The binder covered a largely helical, hydrophobic surface, edged with charged and polar side chains, on an archaeal 4-vinyl reductase (4VR) domain-containing protein. Nothing was measured in the lab: all structures and outcomes were computed predictions.

Target sequence: MDDFYDTDVGVQTSDILVLPSTFLGTLWTELQDIGAEKARRILFNCGHTVGSSLSVNYVGMGTDDLDMVLNQAWAEAGLGHLFVLDSNKEHIVIKLENLLEIGIIGTENYCDFTAGCLSGVLEGLLQQPYSVVEEMVGEETRLFKFDKK

Starting binder, a 69-residue miniprotein: DEDEEIKEFIDEVVEFAKEYLRKNGGASLQELEAAWLKRREDEDDEDDEIYQALARLALLFFWAFLRAR

Predicted complex (target, then binder):
């Protein structure tokens, strides 16, 4: 399993790290003009659409591989270090450390794009919708708690 | 409605990427981005900064999830 706490990851994938922060930063900035509530909804829906569309590539995957796949995907995209803390199908807890979205939107704001993306992936992989609650734990760490609807 | 428009756009980008990979047996992120841009140019579509950012993010996530398999 790859370890992405090291700054060498940023250097080795500099185009990816620059590109994600640039694109998400542009998205966040442009959406602030339409109002916070609407911006939050759009960011979540964008994430959910991306995540649900991607989940079809993992048809047949159960929760056993969830940690490895999600950790690797977030690391490859330069978005953060992901841990699946609880993978019960009815209740899933995911921790993200060094989450790039936080650095873009500020520590006081919710990472709606990430929440959406995780929600979409889980819905597609596990064939059921989840509600999600984001908890702020530390400066660059978020918990995403998913409960079966 | 902006929510539906953005959702339709992201769906289009992801479907493009899926079809491109199916036809070509794979691609780098740069190839996906170049192919998407080429398609938009051929369709004479000018995407504003939000849509360009959305497309690039969708392609990045799609590519990253493929590599994670």
């Amino acid at each position: 399993m790859d370890d992405f706490y090291d700054t060498d990851v940023g250097v080795q994938t500099s185009d990816i790290l620059v590109l994600p922060s640039t694109f998400l930063g542009t998205l966040w900035t442009e959406l602030q003009d339409i109002g916070a509530e609407k911006a939050r909804r759009i960011l979540f829906n964008c994430g959910h659409t991306v995540g649900s569309s991607l989940s079809v590539n993992y048809v047949g995957m159960g929760t056993d591989d969830l940690d490895m796949v999600l950790n690797q995907a977030w690391a490859e995209a330069g978005l953060g270090h992901l841990f699946v803390l609880d993978s019960n199908k009815e209740h899933i807890v995911i921790k993200l450390e060094n989450l790039l979205e936080i650095g873009i939107i500020g520590t006081e704001n919710y990472c709606d794009f990430t929440a959406g993306c995780l929600s979409g992936v889980l819905e597609g992989l596990l064939q059921q919708p989840y509600s999600v609650v984001e908890e702020m734990v530390g400066e660059e760490t978020r918990l995403f708690k998913f409960d079966k609807k | 409605d902006e929510d539906e428009e953005i959702k339709e756009f992201i769906d289009e980008v992801v479907e493009f990427a899926k079809e491109y990979l199916r036809k070509n047996g794979g691609a780098s992120l740069q190839e996906l981005e170049a192919a998407w841009l080429k398609r938009r140019e051929d369709e004479d579509d000018e995407d504003d900064e939000i849509y360009q950012a959305l497309a690039r993010l969708a392609l990045l996530f799609f590519w990253a999830f493929l590599r994670a398999r």

The binder's third helix laid Leu54, Leu57, Leu60, Phe61 and Phe65 along a strip that included target Phe23, Leu27, Trp74 and Phe113. Its first helix ran beside target Ile42 to Ser53, with binder Asp3 forming a salt bridge to target Arg41. Each round altered the best design so far, called the template.

The first variant, Phe65→Asn with Arg69→His, was predicted to bind less strongly and was set aside. Binder Phe65 had nestled among target Leu54, Tyr58, Ala73 and Trp74, while Arg69 hydrogen-bonded to the backbone of target Asn57. The variant could not be placed reliably, so its contacts were unknown. Putting a small polar amide in a hydrophobic pocket was a plausible cause, though the substitutions were not separated.

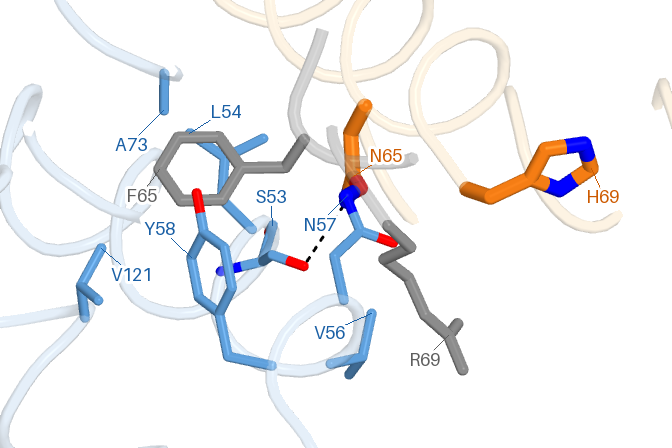
Phe65→Asn and Arg69→His near target Leu54, Asn57, Tyr58 and Ala73, with old side chains gray, new ones orange and target residues blue. Here and below, any dashes link polar atoms that lie close in one sampled model; some don't hold up in repeat predictions, and the text doesn't count them.

In round 2, Ala53→His and Leu60→Tyr raised predicted affinity, and both entered the template. Binder His53 reached target Leu27 and Glu30, keeping alanine's contact with Thr26 but not Phe23. Tyr60 stayed against target Pro20, added Ile16 and Phe23, and hydrogen-bonded to the backbone of Ala77. Both rings combine a broad face with a polar group, which may have suited these partly polar sites.

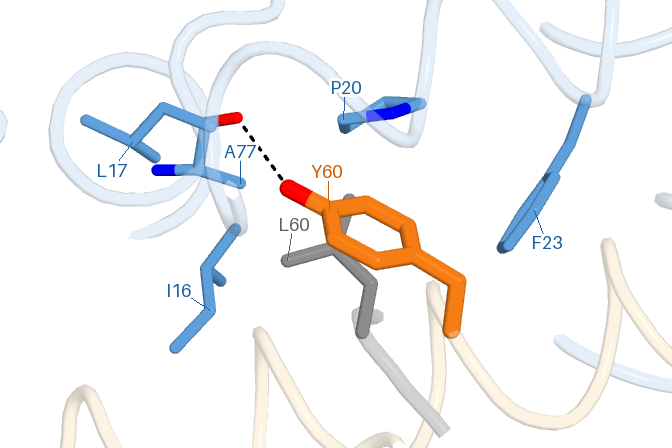
Leu60→Tyr among target Ile16, Pro20, Phe23 and Ala77.

After Val14→Ile and Arg56→Leu in round 3, the binder was expected to roughly match the template, which was retained. Binder position 14 still met target Ser53, and position 56 still met target Phe23. Leucine may simply have stood in for the nonpolar stem of arginine.

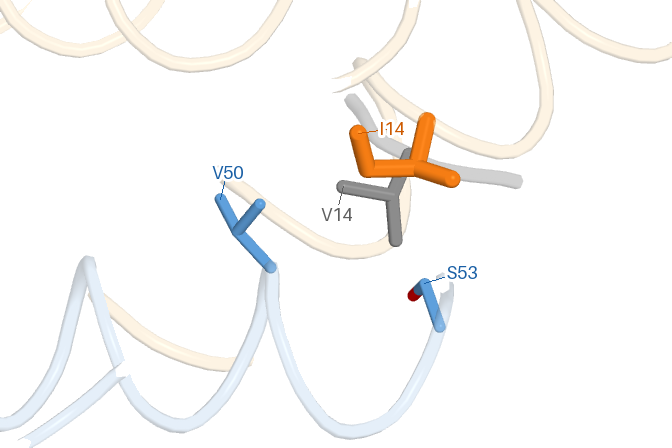
Val14→Ile beside target Val50 and Ser53.

The round 4 variant, Ile6→Val with Arg69→His, was predicted to bind far more strongly and became the template. The smaller Val6 kept target Ile42 and added Asn45, whereas His69, in the binder's tail, gave up arginine's hydrogen bond to target Asn57 and found no lasting partner. These contacts did not explain so large a gain. Histidine's presence here did point to Phe65→Asn as the likelier problem in round 1.

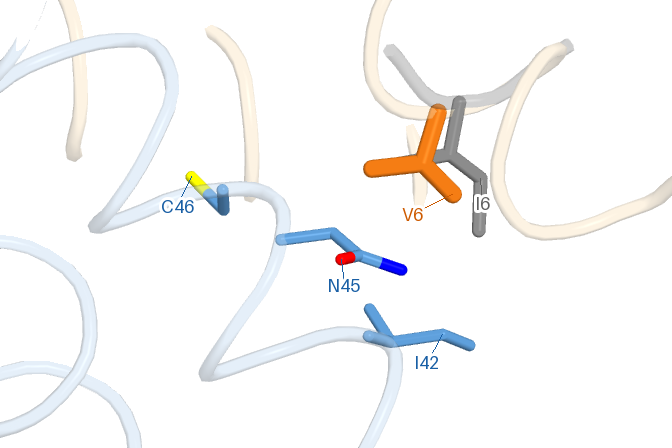
Ile6→Val near target Ile42, Asn45 and Cys46.

Asp3→Glu and Gln52→Lys, in round 5, lowered predicted affinity and were dropped. Binder Asp3 had made a salt bridge to target Arg41 and a hydrogen bond to Asn45; glutamate touched both but formed neither bond. Its extra methylene may have misplaced the carboxylate. Position 52 had no consistent target contact either way, though an indirect effect remained possible.

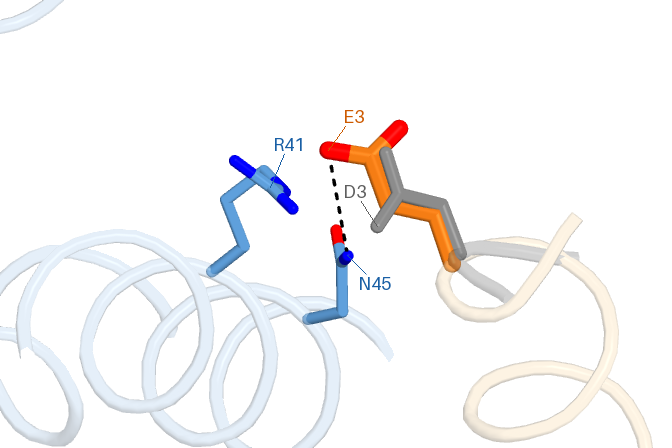
Asp3→Glu beside target Arg41 and Asn45.

With Phe62→Met and Ala64→Leu in round 6, the binder was predicted to gain affinity, and both were carried forward. Met62 kept the ring's contacts with target Ser53 and Leu54. Ala64 had only grazed target Ala77, but leucine rested against it and Ile16, perhaps filling spare hydrophobic space. Elsewhere, binder His53 gained a hydrogen bond to target Glu30, while those from Asp3 and Tyr60 disappeared.

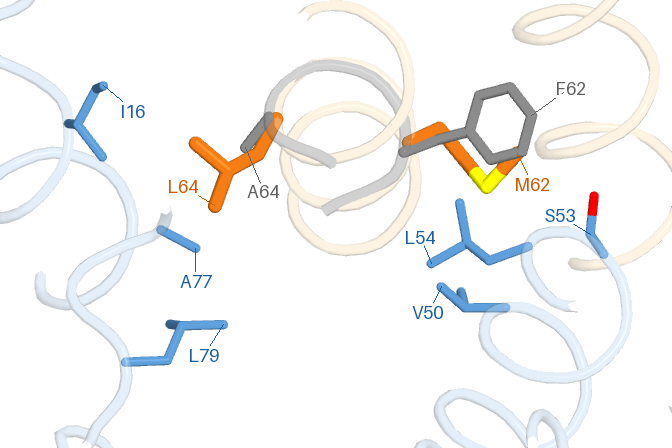
Phe62→Met and Ala64→Leu with target Ile16, Ser53, Leu54 and Ala77.

Round 7's variant, Asp11→Lys with Leu57→Phe, was expected to bind less strongly and was not kept. Binder position 11 only brushed target Thr49 with either charge. Phe57 added target Phe23 to leucine's partners, Leu24 and Phe113, but binder His53 lost its hydrogen bond. The larger ring may have shifted its neighbours.

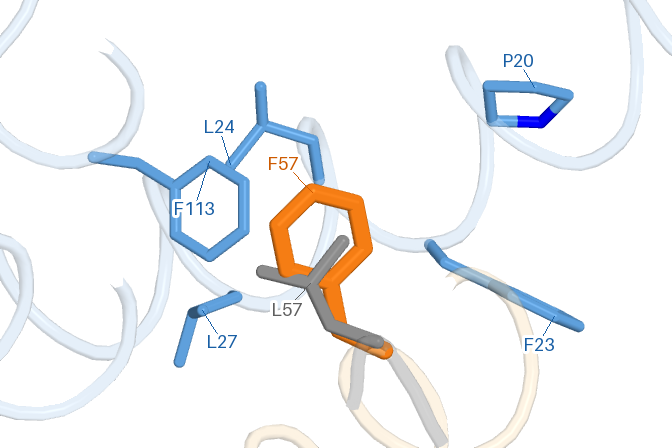
Leu57→Phe among target Phe23, Leu24 and Phe113.

In round 8, Arg56→Ala and Leu57→Phe cut predicted affinity sharply, leaving the template in place. Binder Ala56 still touched target Phe23, and Phe57 now extended to target Leu27 and Cys46, but Tyr60 lost target Phe23. Since the round 3 variant had tolerated leucine at 56, lost bulk over that ring seemed a likelier contributor than lost charge.

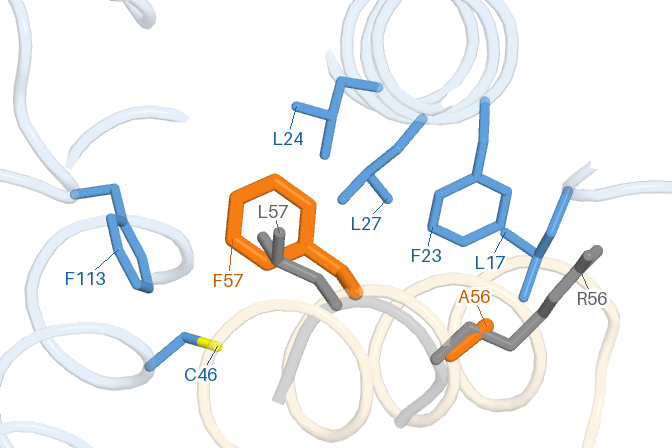
Leu57→Phe and Arg56→Ala near target Phe23, Leu24, Leu27 and Phe113.

After Ile10→Asn and Glu49→Tyr in round 9, the binder showed a large computed loss in affinity, and both were discarded. Binder Asn10 occupied isoleucine's place against target Cys46 and Thr49, probably sheltering an amide without a good hydrogen-bond partner. Tyr49 leaned on target Glu30 and removed a clash of like charges, but any benefit was outweighed, and the His53 hydrogen bond to that glutamate was lost.

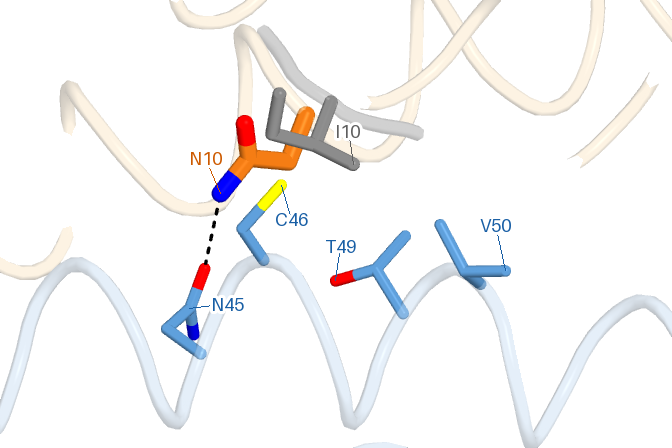
Ile10→Asn beside target Cys46 and Thr49.

The round 10 variant, Asp11→Lys, Leu37→Asp and Phe61→Ile, was predicted to bind more strongly, and all three joined the template. Binder Lys11 remained marginal near target Thr49, and position 37, in the second helix, stayed off the interface. Ile61 kept target Leu79 and Phe113 and added Val50, so a compact branched side chain may have fitted better than the ring. Binder Asp3 also regained its hydrogen bond to target Asn45.

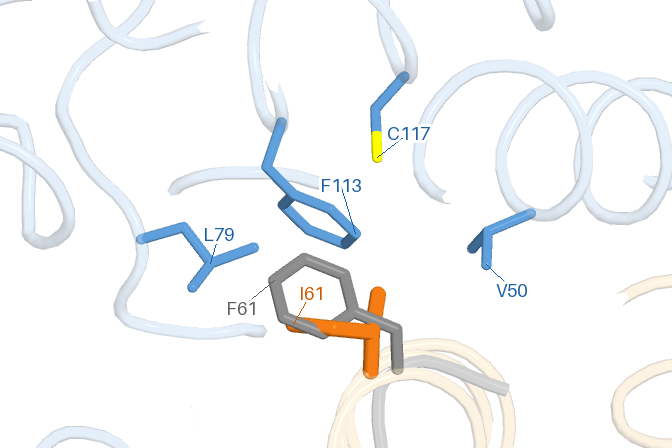
Phe61→Ile among target Val50, Leu79 and Phe113.

Gln52→Lys and Leu54→Ile, in round 11, reduced predicted affinity and were rejected. Binder Lys52 again had no regular partner. Ile54 kept target Leu27 and Ile42 but lost Cys46, suggesting that branching nearer the backbone fitted less well. Both variants containing Lys52 had declined, however, so it could not be cleared.

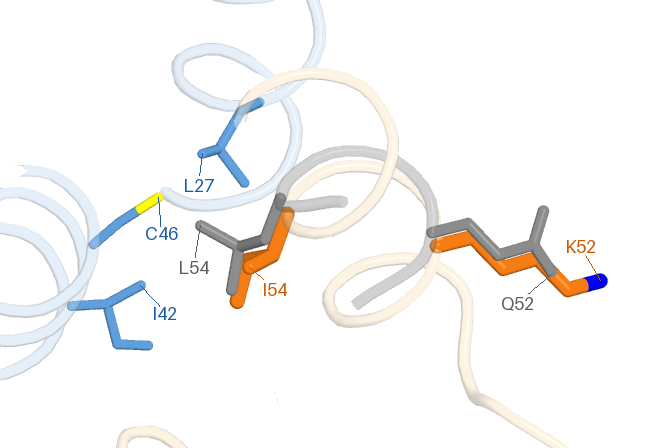
Leu54→Ile and Gln52→Lys, shown with target Leu27, Ile42 and Cys46.

With Glu33→Met and Leu57→Phe in round 12, the binder was expected to be about level with the template, which stood. Met33, in the second helix, settled on target Phe23, which glutamate had scarcely reached. Phe57 added target Phe23 and Leu27, while binder His53 again lost its hydrogen bond. Phenylalanine was thus tolerable in this setting, possibly helped by Met33 or the newer template.

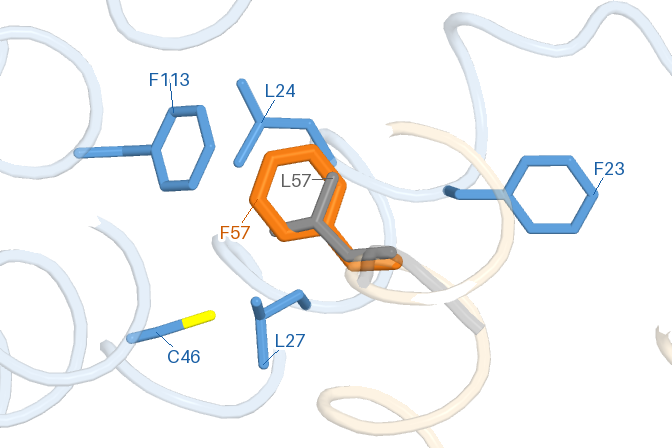
Leu57→Phe with target Phe23, Leu24, Leu27 and Phe113.

Round 13's variant, Lys18→Ala, Tyr60→Thr and His69→Ala, was predicted to bind about as strongly and was not adopted. Binder Lys18 and His69 had only skimmed the target, near Ser53 and Asn57 respectively, so shortening them removed little. Thr60 preserved contact with target Pro20 and Phe23 and added Leu19, suggesting that a ring was not essential there.

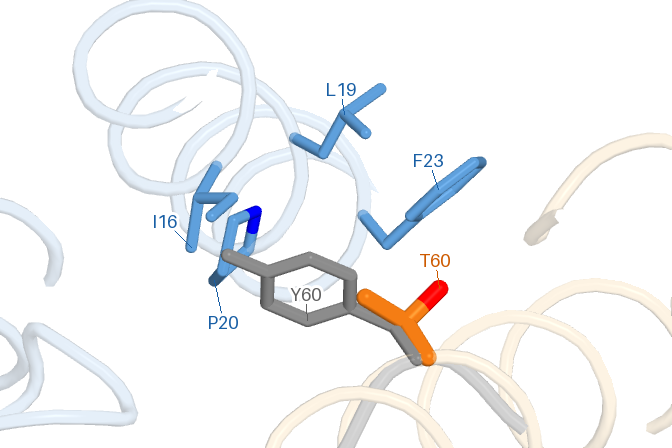
Tyr60→Thr near target Leu19, Pro20 and Phe23.

In round 14, Glu49→Gln, Ile50→Met and Leu57→Val lowered predicted affinity, and none was kept. Binder Gln49 removed the repulsion with target Glu30 but hardly contacted it. Met50 kept target Leu31 and made a backbone hydrogen bond with Glu30, yet lost Ile34. Val57 added target Phe23 and Leu27, while binder Leu54 lost target Ile42. The helix may have seated less well despite the new contacts.

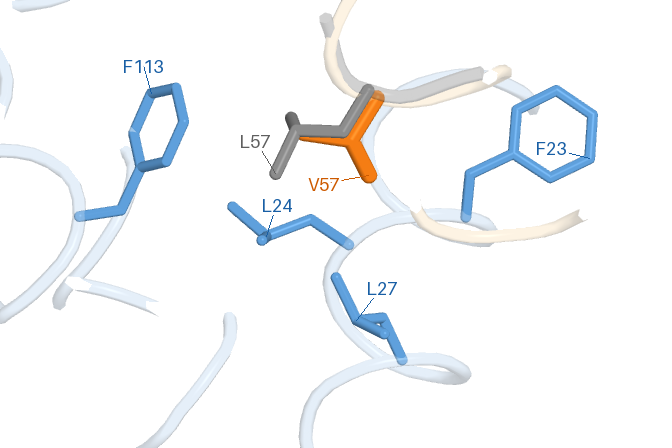
Leu57→Val among target Phe23, Leu24, Leu27 and Phe113.

After Lys7→Glu, His53→Phe and Met62→Tyr in round 15, the binder was predicted to fall far below the template, which was kept. Binder Lys7 had lain against target Asn45, His53 against Thr26, Leu27 and Glu30, and Met62 against target Leu54. No trustworthy arrangement emerged for the variant. Phenylalanine cannot donate histidine's hydrogen bond, but the charge reversal or the bulkier tyrosine could also have been responsible.

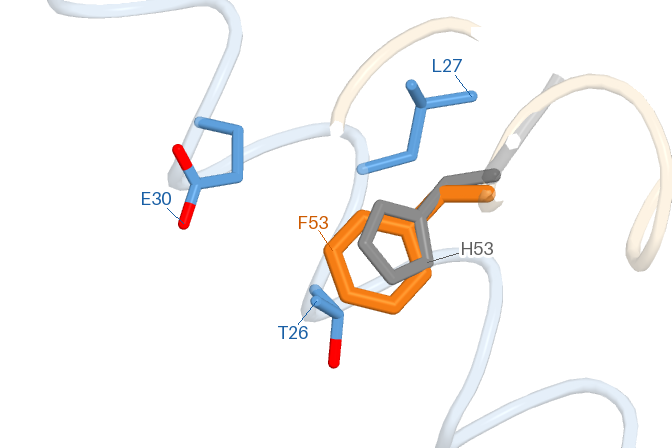
His53→Phe beside target Thr26, Leu27 and Glu30.

The round 16 variant, Leu29→Met with Leu57→Ala, was expected to bind less strongly and was set aside. Binder Met29 reached target Phe23, where leucine had made no stable contact. Ala57 touched target Leu27 but lost Leu24 and Phe113, likely leaving a hydrophobic gap, and binder Ile50 lost target Leu31 and Ile34.

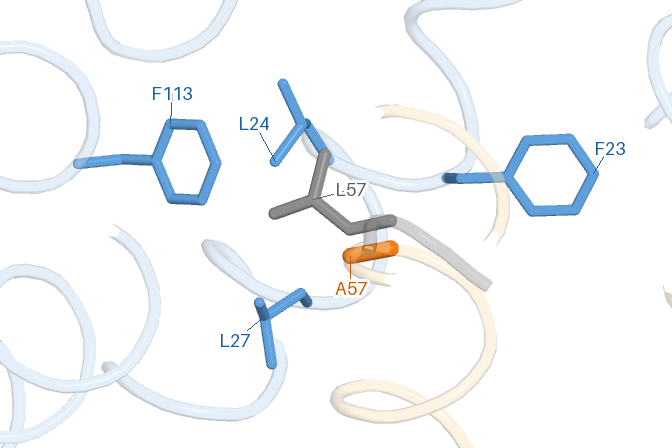
Leu57→Ala with target Phe23, Leu24, Leu27 and Phe113.

The best design was the round 10 template, with a confidently modelled interface and a predicted affinity far above the start. It carried Ile6→Val, Asp11→Lys, Leu37→Asp, Ala53→His, Leu60→Tyr, Phe61→Ile, Phe62→Met, Ala64→Leu and Arg69→His.

Final sequence: DEDEEVKEFIKEVVEFAKEYLRKNGGASLQELEAAWDKRREDEDDEDDEIYQHLARLALYIMWLFLRAH

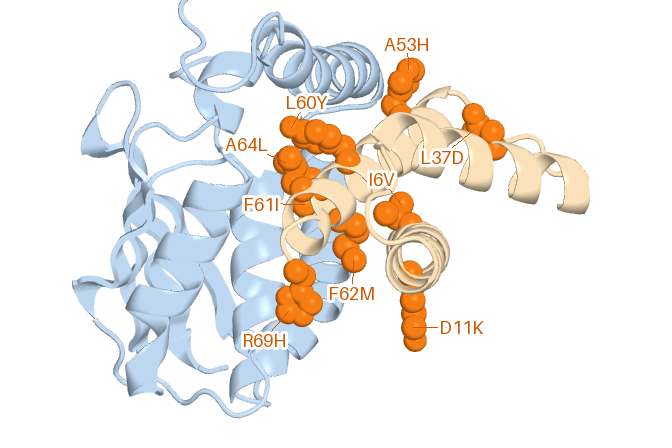
The whole final complex, with the target pale blue, the binder pale orange and side chains that differ from the start as orange spheres.

Although no substitution was tested alone, the predictions favored a well-fitted hydrophobic face on the binder's third helix: leucine at 54 against target Leu27, Ile42 and Cys46, leucine at 57 against Leu24 and Phe113, isoleucine at 61 by Val50 and Leu79, leucine at 64 by Ala77, and phenylalanine at 65 against Trp74. Binder Ile10, Ile50 and Met62 extended this face, and a sizeable side chain at 56 covered target Phe23, with tyrosine or threonine alongside at 60. At the edges, they favored binder Asp3 for target Arg41 and Asn45, and His53 for target Glu30. They disfavored variants with asparagine at binder position 10 or 65, alanine at 56 or 57, glutamate at 3, or lysine at 52. No replacement of binder Leu57 appeared in an improved design, even when it touched more of the target.